Researcher: The binder covers a mostly helical surface of D-sedoheptulose 7-phosphate isomerase, formed by stretches near both ends of the target chain.

The target sequence is MSLSDQLAEHVGLASRVAELLPELSSVADLLIRTYERDGRLFTFGNGGSAADAQHLAAELIGRYQRTRRPLPALALTVDPSVLTCIANDFGYDDVFARQVAGFVRPGDMVIAFSTSGRSSNVVRGLAEARKLGATTVFFGGSGGGPAAEHADHALVVDSKQTARIQEMHLLLLHLLSERVDAWAAGEGE

The starting minibinder, 67 residues long, is SDEGLTLAQRPQKDLRRAERLERKVAANGPTKSEKFLFAALLRYMRGILWIVEKQERAERKARGEPN

How do they meet?

Modeller: Every structure and binding effect here is computed, and none is an experimental measurement. Two binder helices lie across hydrophobic target residues, including V11, A18, L21 and L175, with charged ones such as E19, E178 and R179 nearby.

Researcher: Binder A40 grazes target L175 and E178, and binder V52 rests on target L7. Is binding better after A40->E + V52->L, or not?

Modeller: It's predicted to be far worse, with no reliable bound pose. Repulsion between the new glutamate and target E178 is plausible, though the leucine could contribute.

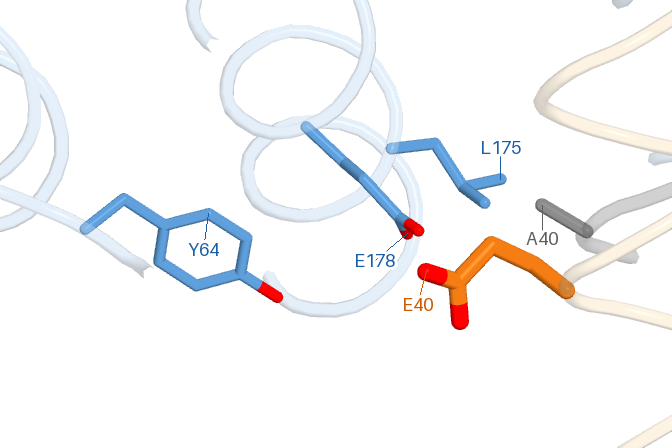
Binder A40->E overlaid on the earlier pose near target Y64, L175 and E178, with the old side chain gray, the new one orange and target residues blue. These views use one predicted model apiece and draw its polar contacts as dashes; the text follows the consensus of the predictions, so the two can differ.

Researcher: Binder V25 brushes target P22, while binder Y44 hydrogen-bonds to target H10 and lies against it and L171. Does V25->I + Y44->T lose or gain affinity?

Modeller: It loses a great deal of predicted affinity, and no convincing complex forms. Threonine probably cannot reach where tyrosine does, although the swaps aren't separated.

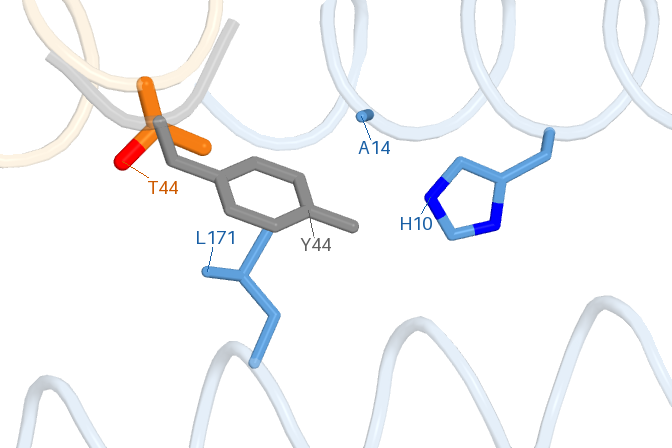
Binder Y44->T beside target H10, A14 and L171.

Researcher: Binder P11 touches target A8 and V11. Binder D14 contacts target G12 and S15, hydrogen-bonding to the glycine's backbone, and binder N28 has no steady partner. With P11->L + D14->S + N28->R, is binding tightened or loosened?

Modeller: Tightened, by the look of the prediction, so this mutant becomes the best design so far. Leucine keeps proline's partners, serine moves to target V11, and arginine skims target P22. Binder L7, A18 and E34 pick up target A8, S15 and P22 respectively, while binder F38 loses target P22. Replacing proline may steady the first helix, but no swap can take sole credit.

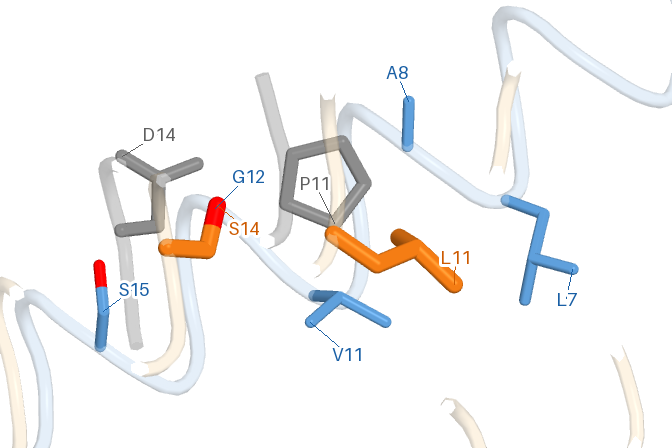
Binder P11->L + D14->S with target L7, A8, V11, G12 and S15.

Researcher: In that design, binder V25 brushes target P22, and binder F36 lies against target E178, R179 and A182. Is binding better after V25->L + F36->K?

Modeller: No, it's modelled as far worse, without a dependable pose. The ring probably covers the nonpolar parts of those target side chains better than lysine can, though V25->L may also matter.

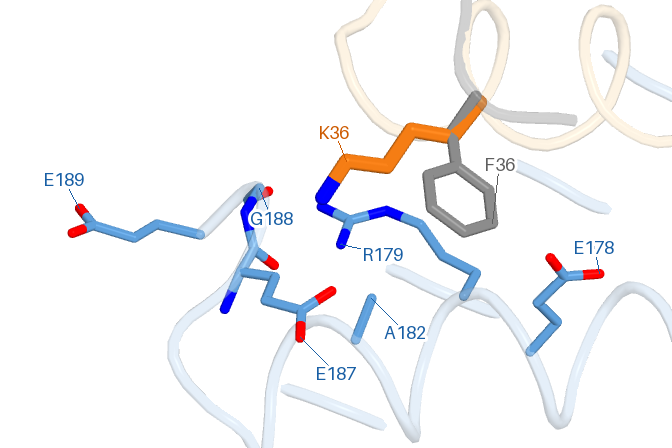
Binder F36->K overlaid on the earlier pose near target E178, R179 and A182.

Researcher: Binder L11 touches target A8 and V11, and binder S14 touches that same valine. Does L11->I + S14->D gain or lose affinity?

Modeller: Neither, to judge by the prediction, so it isn't kept. Isoleucine touches only target V11, and aspartate recovers its contacts with target G12 and S15. This hints that the earlier gain owes more to replacing proline, or to binder R28, than to serine.

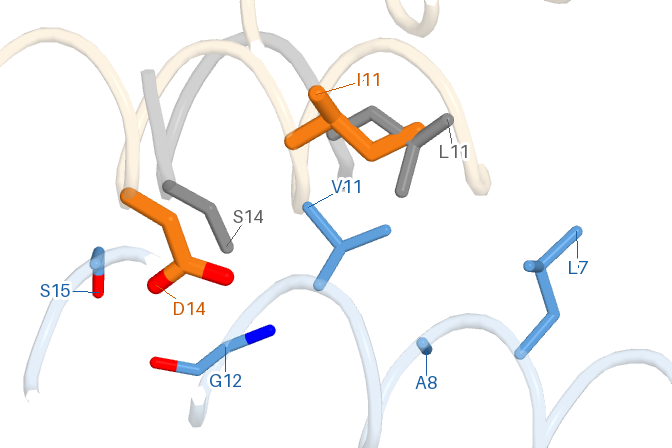
Binder L11->I + S14->D with target L7, A8, V11, G12 and S15.

Researcher: Binder A18 sits against target S15, binder K32 against target E189, and binder F36 against target E178, R179 and A182. Does A18->Q + K32->H + F36->E tighten or loosen binding?

Modeller: It loosens predicted binding greatly, leaving no trustworthy pose. Losing the ring and putting an acid beside target E178 could both hurt, as could enlarging binder A18.

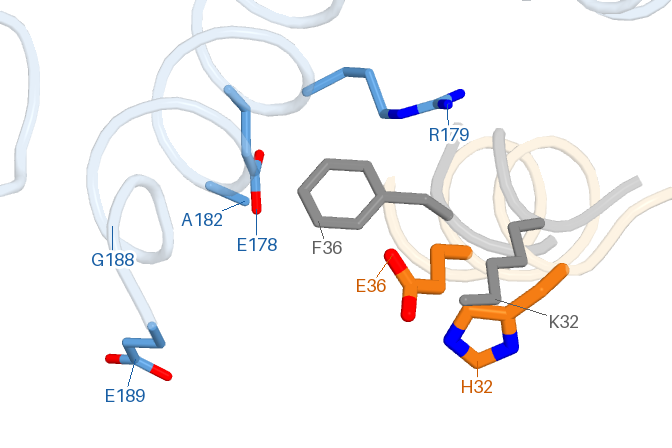
Binder K32->H + F36->E near target E178, R179, A182 and E189.

Researcher: Binder T6 has no stable contact, and binder R28 skims target P22. Binder E34 touches that proline and makes a backbone hydrogen bond to target S25. Is T6->S + R28->K + E34->D better, or not?

Modeller: Not. It's predicted to bind worse. Neither serine nor lysine holds a contact, and aspartate adds a hydrogen bond to target S25 but leaves P22. Among other shifts, binder S14 and T31 gain hydrogen bonds, while binder R10 loses its salt bridge to target D5. The losses may outweigh the gains, but the responsible swap is unclear.

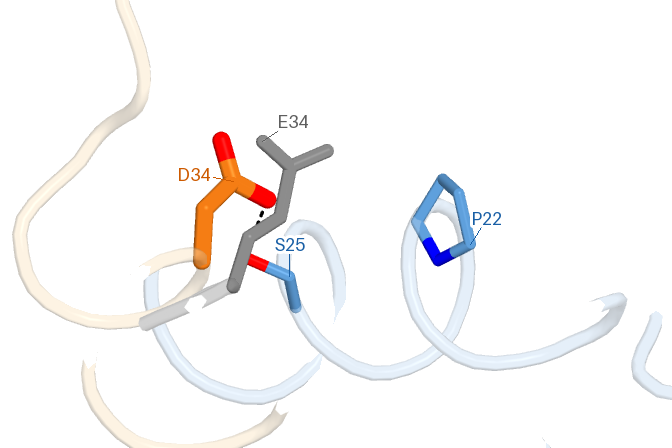
Binder E34->D beside target P22 and S25.

Researcher: Binder A40 grazes target L175 and E178, while binder Y44 hydrogen-bonds to target H10 and rests on L171. Does A40->L + Y44->S lose or gain affinity?

Modeller: It loses affinity in the prediction. Leucine settles against target L175 and E178, but serine makes no lasting contact, and the salt bridge to target D5 disappears. The added packing apparently cannot make up for the missing tyrosine.

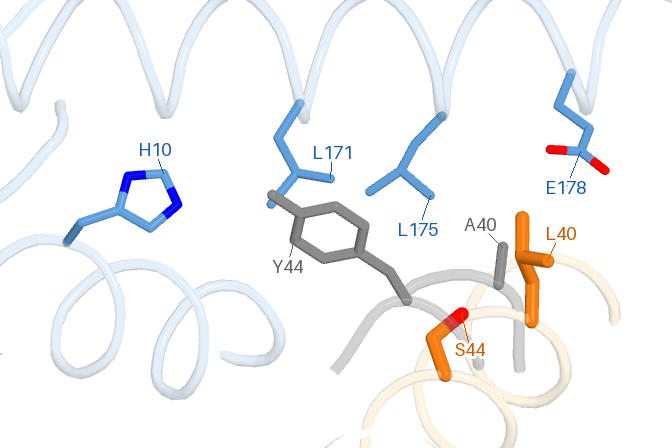
Binder A40->L + Y44->S with target H10, L171, L175 and E178.

Researcher: Binder S33 nestles against target S25 and R179, hydrogen-bonding to D29 and R179. Binder L41 covers target A18 and L21. With S33->Y + L41->Q, is binding tightened or loosened?

Modeller: Greatly loosened, as modelled, and the binder finds no clear placement. Tyrosine may overfill a tight polar site, while glutamine brings a polar group onto a hydrophobic patch. Either could be enough.

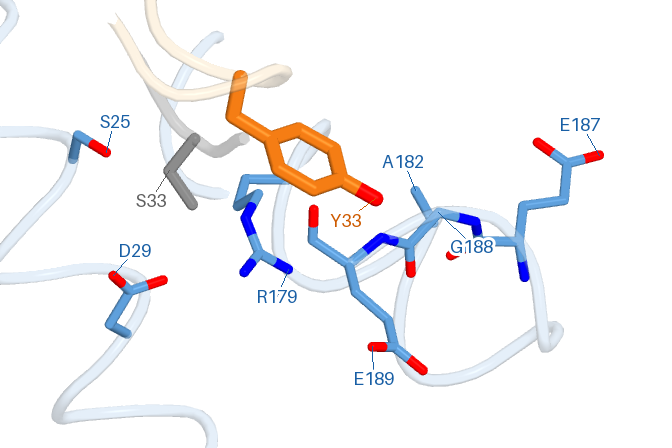
Binder S33->Y near target S25, D29, R179 and A182.

Researcher: Binder A18 sits against target S15. Is binding better after A18->L alone?

Modeller: No, predicted binding is far worse, with no reliable pose. Here a single swap is responsible, which suggests that leucine is too bulky to fit comfortably.

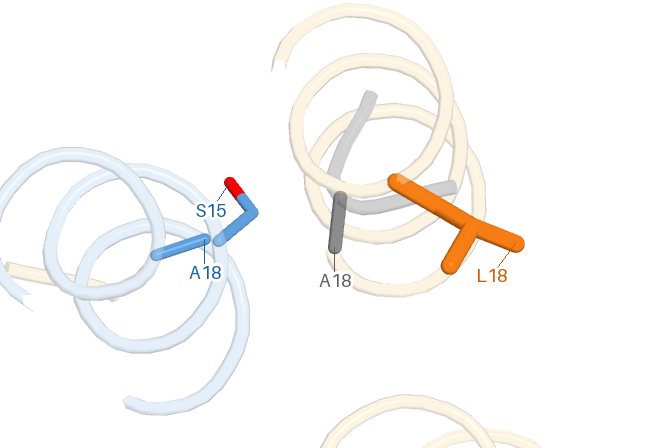
Binder A18->L overlaid on the earlier pose beside target S15 and A18.

Researcher: Binder L21 rests on target A18 and E19. Does L21->T lose or gain affinity relative to the best design so far?

Modeller: It gains predicted affinity and is carried forward. Threonine keeps both partners, and binder F38 regains target P22. A smaller, more polar side chain may suit the charged neighbour and let the helices settle.

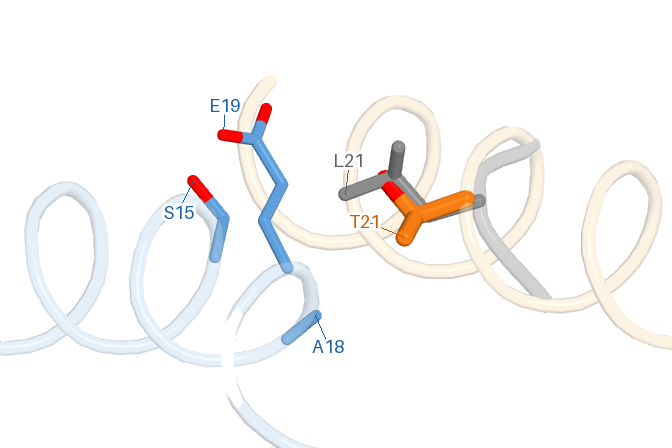
Binder L21->T with target S15, A18 and E19.

Researcher: Binder W50 and I51 have no steady contact with the target. With W50->A + I51->P, is binding tightened or loosened?

Modeller: Tightened, according to the prediction, making this mutant the best design so far. Neither new residue engages the target, so the contacts don't explain it. Proline usually disrupts helices, which makes this a poor basis for a general rule.

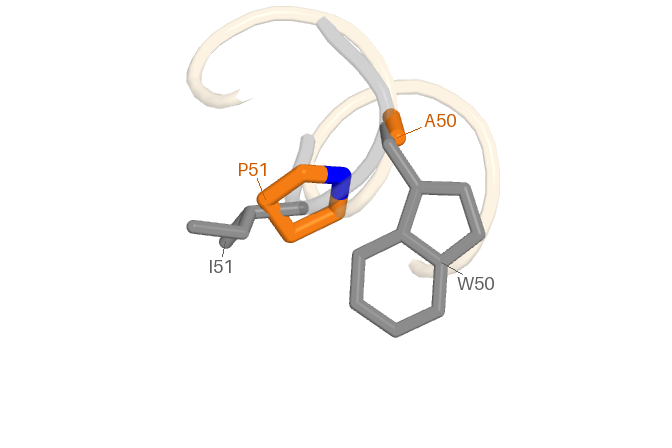
Binder W50->A + I51->P, with no target residue close enough to draw.

Researcher: Binder E34 now touches target P22 and S25, keeping its backbone hydrogen bond to the serine. Is binding better after E34->D alone?

Modeller: Not better; it's predicted to be about unchanged, so glutamate stays. Aspartate trades the packing for another hydrogen bond to target S25, apparently an even exchange. The earlier loss may therefore involve T6->S or R28->K, although the surrounding design differs.

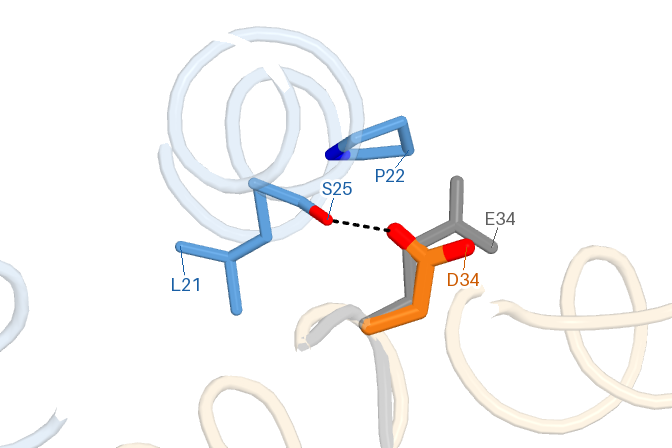
Binder E34->D near target L21, P22 and S25.

Researcher: Binder A18 touches target S15, and binder F38 covers target A18, L21 and P22. Does A18->L + F38->W gain or lose affinity?

Modeller: Its computed affinity falls sharply. Leucine still touches target S15, but tryptophan misses P22. Binder L41 gains target V17, while the first helix loses contacts with target S4, D5 and V11. That fits leucine pushing the helix aside, and leaves tryptophan's own effect uncertain.

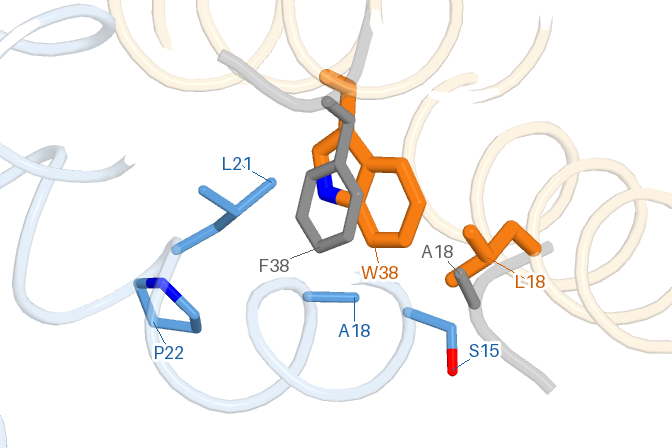
Binder A18->L + F38->W with target S15, A18, L21 and P22.

Researcher: Binder L11 touches target A8 and V11, binder T31 hydrogen-bonds to target S25, and binder A40 grazes target L175 and E178. Does L11->M + T31->S + A40->R tighten or loosen binding?

Modeller: Seemingly neither, in the prediction, so these swaps aren't kept. Methionine lies against target L7 and V11, and serine loses the hydrogen bond. Arginine forms a salt bridge with target E178 but approaches the like-charged target R66. Gains and costs may cancel.

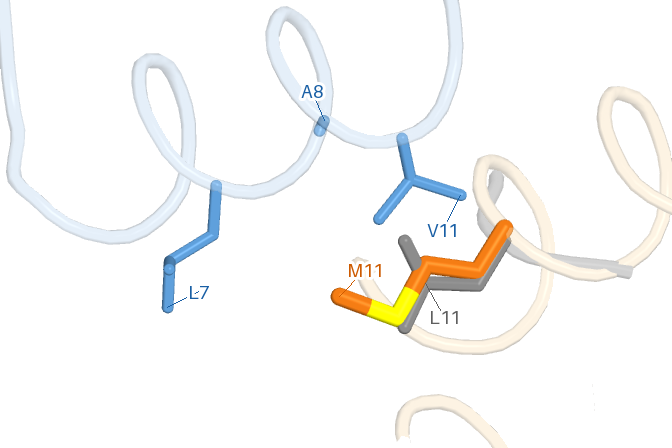
Binder L11->M beside target L7, A8 and V11.

Researcher: Which design is best overall?

Modeller: The one carrying P11->L + D14->S + L21->T + N28->R + W50->A + I51->P. It has a confidently modelled interface and is predicted to bind far better than the start.

Its sequence is SDEGLTLAQRLQKSLRRAERTERKVAARGPTKSEKFLFAALLRYMRGILAPVEKQERAERKARGEPN

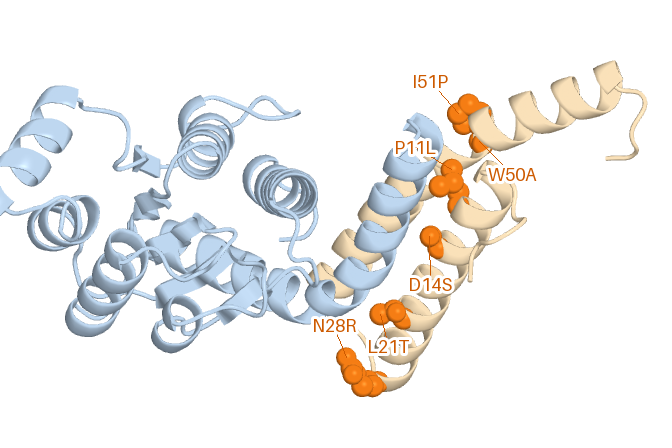
The whole final complex, with the target pale blue, the binder pale orange and side chains that differ from the start as orange spheres.

Researcher: What does this target want from a binder?

Modeller: The predictions favor a hydrophobic face on the second helix, where binder L37, F38, L41 and I48 cover the target's nonpolar residues. Aromatic side chains appear valuable at binder F36, against target E178, R179 and A182, and at binder Y44, against target H10 and L171, though neither is swapped alone. Small, polar binder S33 hydrogen-bonds to target D29 and R179, while binder R10, R17 and R43 pair with target D5, E19 and E178.

On the binder's first helix, they favor a hydrophobic residue other than proline at 11, alanine at 18 and threonine over leucine at 21. The clearest thing to avoid is bulk at binder position 18. With less certainty, the combined swaps also argue against acids at binder 36 or 40, bulk at 33, a polar residue at 41 and a short side chain at 44.